Student: How does a binder grip a site made of strand edges and small, glycine-rich loops, with few large hydrophobic groups and several positive charges? The target is a cupin 2 conserved barrel domain-containing protein from Microvirga, possibly one domain of it, and the binder is a nanobody.

Target: MESLNRRQTLLNIAVASVVLPFAPAAAQSSGSSEGREVAPGVRRVEYSKRETMIPNYKVVSMRDNIYQPGASTSGASMGNDMVCHMLEGELTVDTGAGDTLYKKGDVWSCAKGMPERSKNTGTTVAIMRVIDLLPG

Starting nanobody: QVQLVESGGGLVQPGGSLRLSCVDSRSIFSELNPNWYRQAPGKERELVAALLTDGTTNYADSVKGRFTISRDNAKNTVYLQMRDLKPEDTAVYYCNLWDVESNEETPWGQGTQVTVSS

Tutor: Such a surface offers exposed backbone for hydrogen bonds, charges to pair with and shallow patches to pack against. Every structure and outcome here is computed, and none is measured. Numbering runs sequentially along each chain, without an antibody scheme.

Student: What does S102->A do in the binder's CDR3?

Tutor: It is predicted to destabilize the complex. S102 hydrogen-bonds through its backbone to target R36 and R44, and the variant has no reliable pose. Alanine keeps that backbone, so the contacts don't explain the loss.

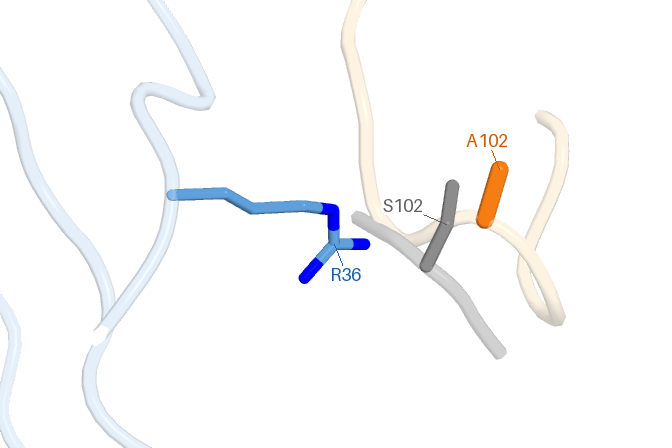
Binder S102->A beside target R36, with the old side chain gray, the new one orange and the target blue. Dashes in these pictures mark polar contacts in a single prediction; the text counts only contacts that most of the models share.

Student: And N35->S in CDR1?

Tutor: The prediction is a less stable complex. N35 rests on target A76 and hydrogen-bonds to the S77 backbone. No placement is convincing with serine, which may be too short to reach.

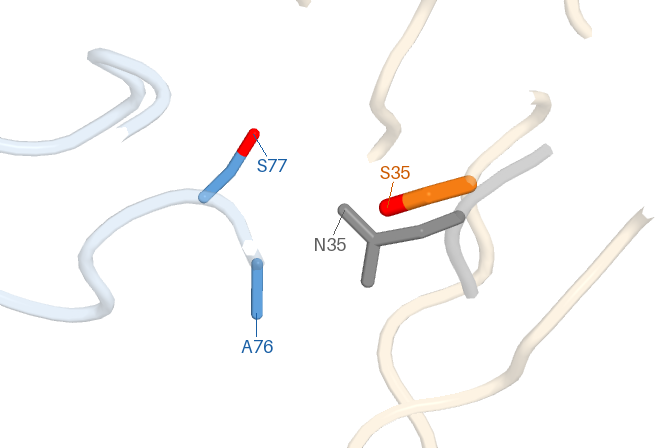
Binder N35->S with target A76 and S77.

Student: What about D54->N + W98->L + S102->A?

Tutor: Together they are predicted to destabilize it greatly, leaving the pose uncertain. D54 in CDR2 has a salt bridge to target K112, and W98 in CDR3 lies against A76. This fares worse than S102->A alone, so losing the charge, the ring or both probably adds a cost.

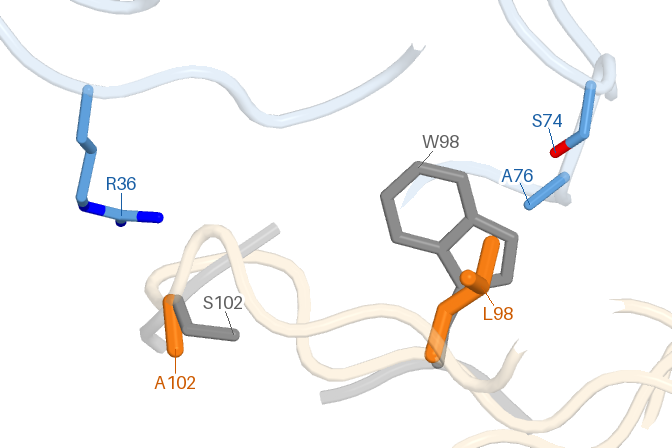
Binder W98->L + S102->A with target R36, S74 and A76.

Student: How does N58->I fare in CDR2?

Tutor: Predicted stability drops sharply. N58 touches target G113 and hydrogen-bonds to its backbone. Isoleucine's branched, nonpolar side chain cannot make that bond, which may be why no clear pose emerges.

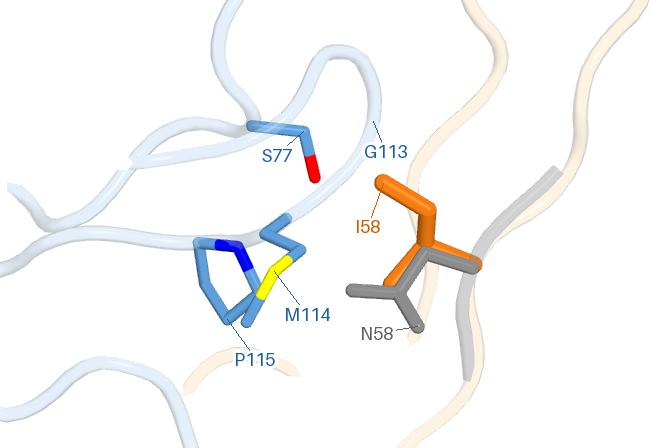
Binder N58->I with target S77, G113, M114 and P115.

Student: And N35->D?

Tutor: This is predicted to stabilize the complex and becomes the best design so far. D35 gives up packing on target A76 but hydrogen-bonds to both the backbone and side chain of S77. A carboxylate with asparagine's reach plausibly suits those donors. Binder Y37 and R45 gain hydrogen bonds to target G75 and R117, while binder E104 leaves V38.

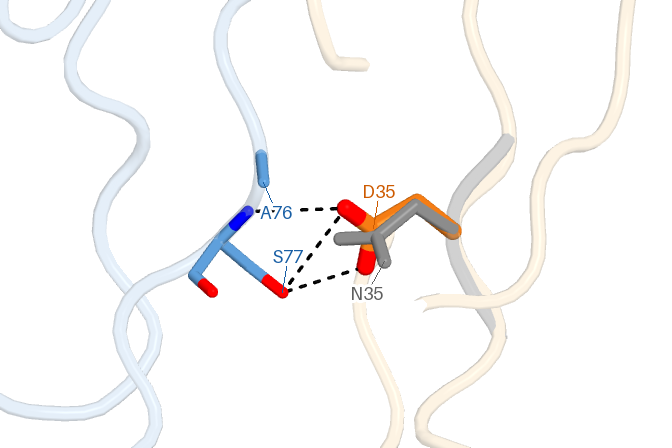
Binder N35->D with target A76 and S77.

Student: With D35 kept, what does S102->R do?

Tutor: A large destabilization is predicted. Serine's backbone bond to target R36 gives way to an unresolved pose. An added positive charge near that arginine could be unfavorable in this version of the loop.

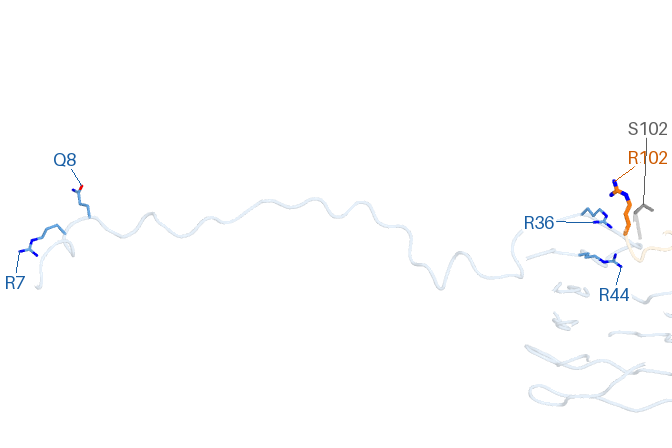
Binder S102->R with target R7, Q8, R36 and R44.

Student: What about L52->V + E101->D + S102->R?

Tutor: These too are predicted to destabilize the complex severely, with no dependable pose. L52 in CDR2 packs against target G79 and K112, while E101 only grazes R36 and E46. Both get shorter, but their effects can't be separated from the arginine's.

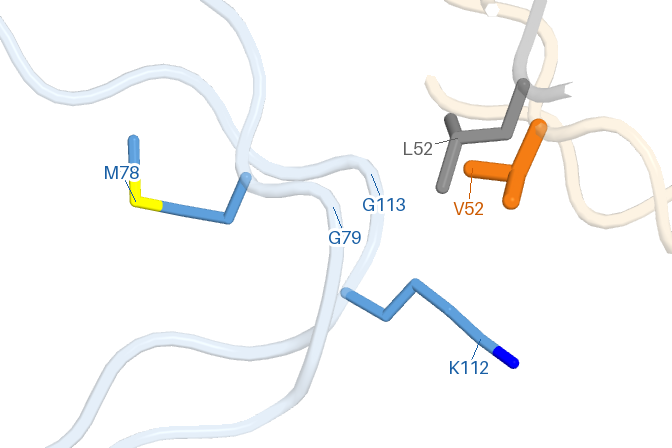
Binder L52->V with target M78, G79, K112 and G113.

Student: And L52->V + V100->N + S102->R?

Tutor: This set is predicted to stabilize the complex, and all three carry forward. V52 keeps target K112 but loses G79. Binder V100 has no lasting contact, whereas N100 touches G79 and hydrogen-bonds to its backbone and to N80. R102 retains the backbone bond to R36, and binder N103 loses its hold on R44. Compared with the previous round, gaining N100 or keeping E101 makes the difference, so arginine's effect seems to depend on its neighbors.

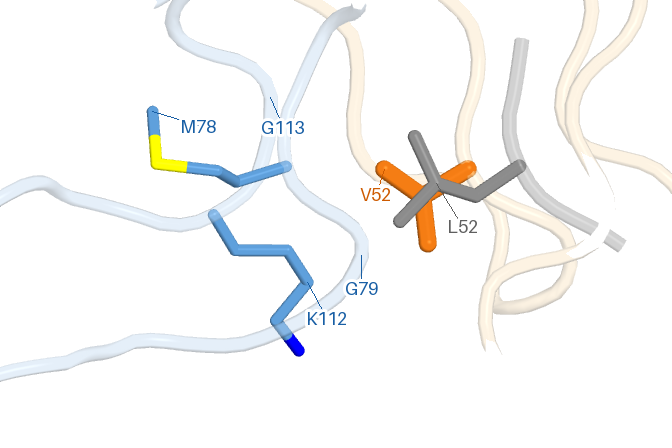
Binder L52->V with target M78, G79, K112 and G113.

Student: What follows from D54->L + T56->H + E101->Q?

Tutor: The complex is predicted to be much less stable, with no settled pose. Binder D54 pairs with target K112, T56 packs against that lysine, and E101 brushes R36. Removing two negative charges facing positive residues is a plausible cause, though no substitution is isolated.

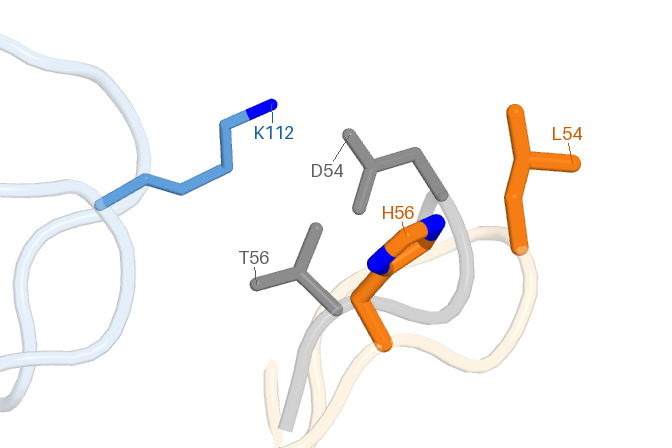
Binder T56->H + D54->L with target K112.

Student: And V52->K alone?

Tutor: It is predicted to destabilize the complex strongly. Valine sits against target K112, so lysine would likely bring like charges together. The variant finds no trustworthy pose.

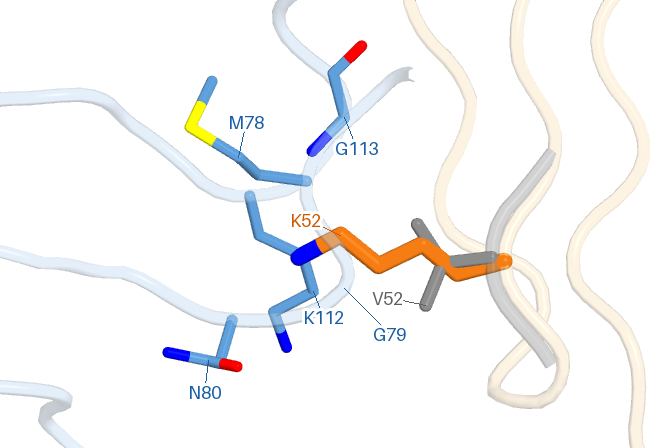
Binder V52->K with target M78, G79, N80, K112 and G113.

Student: What about V52->P + N58->H + N103->I?

Tutor: Predicted stability rises, making this the best design so far. P52 only skims target K112. H58 trades the backbone hydrogen bond to G113 for packing on G113 and M114. I103 packs against R36 and V38, which asparagine hardly reaches, plausibly matching their nonpolar carbons. Binder E101 gains a salt bridge to R36, and binder E44 and W98 gain packing on R117 and S74. Binder T56 loses K112, and N100 loses G79. The gain belongs to the set.

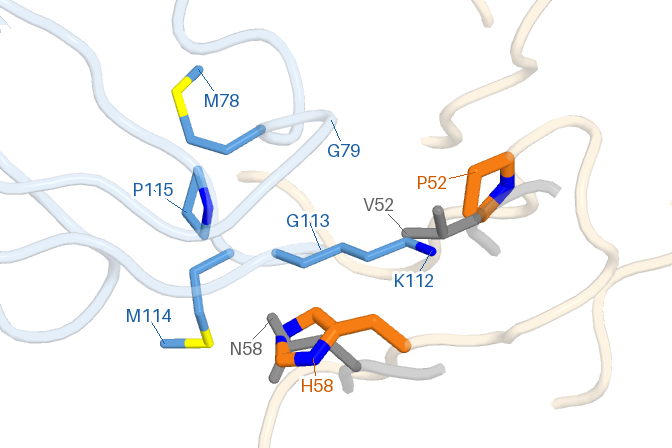
Binder N58->H + V52->P with target M78, G79, K112, G113, M114 and P115.

Student: From there, T56->A + I103->E + E104->D?

Tutor: The predictions show a steep destabilization and no clear pose. T56 has no stable contact, but I103 covers target R36 and V38. E104 now holds the place binder E105 has at the start, pairing backbones with V38, packing on A39, T73 and S74, and hydrogen-bonding to S74. Charging the first of these CDR3 residues or shortening the second could spoil that fit.

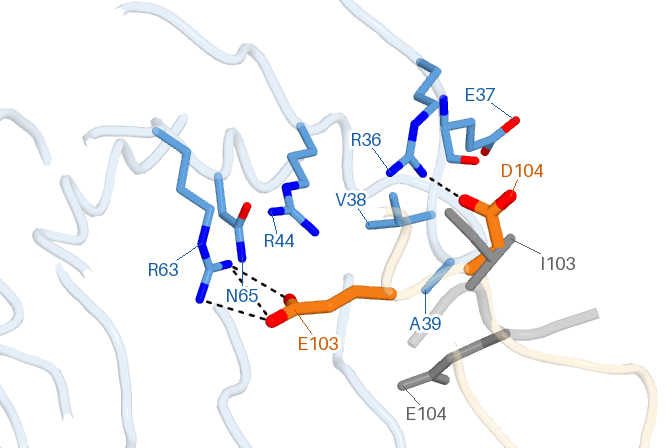
Binder E104->D + I103->E with target R36, E37, V38, A39, R44, R63 and N65.

Student: What does H58->N do?

Tutor: Restoring asparagine is predicted to destabilize the complex greatly, and the pose becomes uncertain. This isolates H58, whose ring lies on target G113 and M114. Given isoleucine's earlier result, a flat, polar ring seems to suit this spot better than nonpolar bulk.

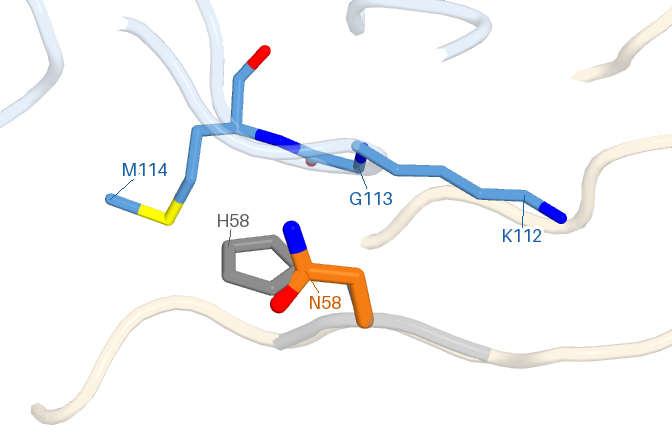
Binder H58->N with target K112, G113 and M114.

Student: And W98->Y + R102->S + E104->T?

Tutor: A major loss of stability is predicted, with no credible pose. W98 covers target S74 and A76, R102 now hydrogen-bonds to the S77 backbone, and E104 links V38 with S74. All three replacements are smaller and may fall short of that loop.

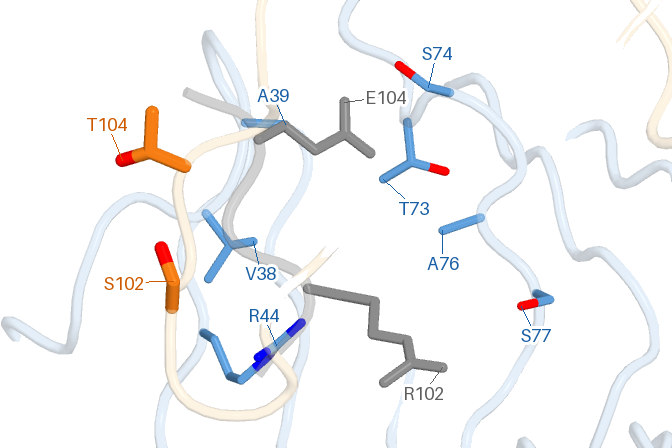
Binder E104->T + R102->S with target V38, A39, R44, T73, S74, A76 and S77.

Student: How about A50->E + E101->S + E104->D?

Tutor: They are predicted to destabilize the complex heavily, leaving its arrangement unresolved. A50 in CDR2 lightly touches target S77 and G113, where glutamate may not fit. S101 cannot keep the salt bridge to R36, and D104 may not reach S74. Any of these could be responsible.

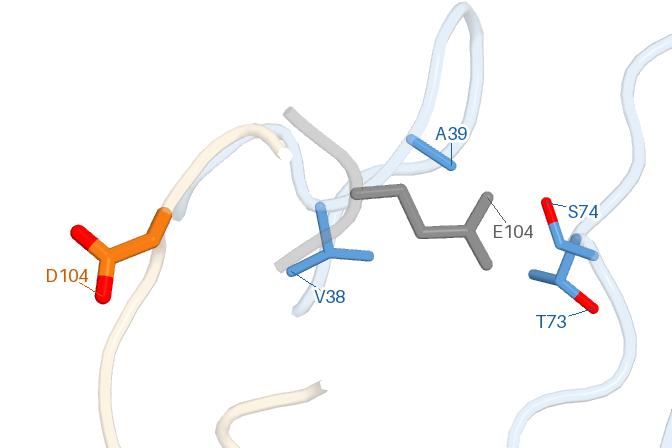
Binder E104->D with target V38, A39, T73 and S74.

Student: And D35->L + H58->G + I103->S?

Tutor: Predicted stability falls a long way, and no pose is well supported. Leucine cannot make D35's hydrogen bonds to target S77, glycine removes the ring on G113 and M114, and serine offers R36 and V38 little to pack against. Their separate costs are unknown.

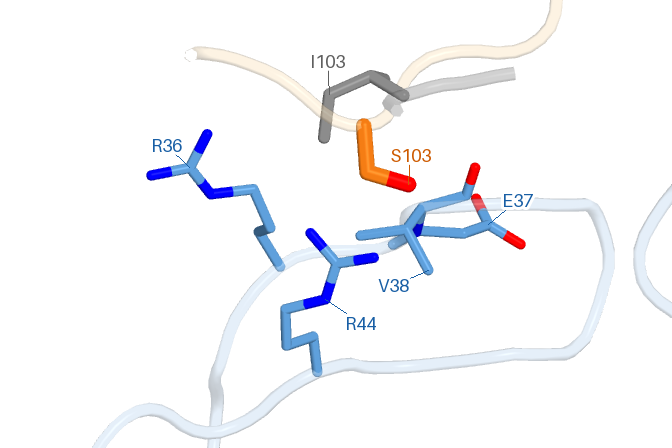
Binder I103->S with target R36, E37, V38 and R44.

Student: Which design is best overall?

Tutor: The one carrying N35->D + L52->P + N58->H + V100->N + S102->R + N103->I. Its complex is predicted to be far more stable than the starting one, with moderate confidence in the interface.

Final nanobody: QVQLVESGGGLVQPGGSLRLSCVDSRSIFSELNPDWYRQAPGKERELVAALPTDGTTHYADSVKGRFTISRDNAKNTVYLQMRDLKPEDTAVYYCNLWDNERIEETPWGQGTQVTVSS

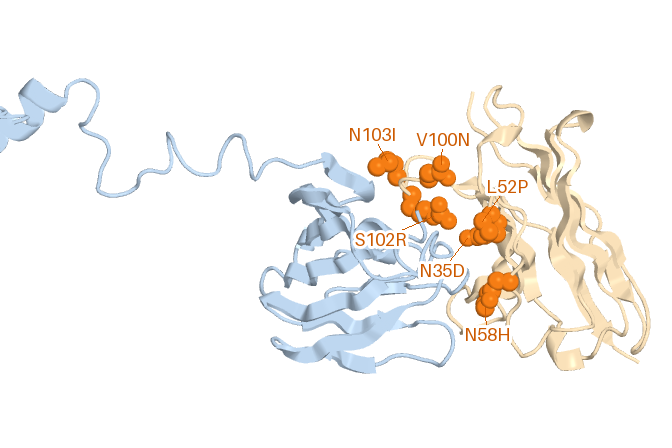
The whole final complex, with the target pale blue, the binder pale orange and side chains that differ from the start as orange spheres.

Student: So what does this target want from a binder?

Tutor: The predictions favor aspartate at binder 35 to accept hydrogen bonds from target S77, and histidine at 58 against G113 and M114. Single substitutions support both.

Other preferences rest on contacts and combined changes. Acidic binder D54 and E101 pair with target K112 and R36, a large aromatic W98 covers S74 and A76, and a hydrophobic I103 meets R36 and V38. Long polar side chains at binder 102 and 104 reach S77 and S74, while the backbone of 104 pairs with V38. Framework residues Y37, E44, R45 and L47 add contacts to target G75, S77, P115 and R117.

The predictions disfavor lysine at binder 52, serine at 35, isoleucine or a return to asparagine at 58, and combinations that strip those acids or shorten E104. Arginine at 102 is favored only with suitable neighbors.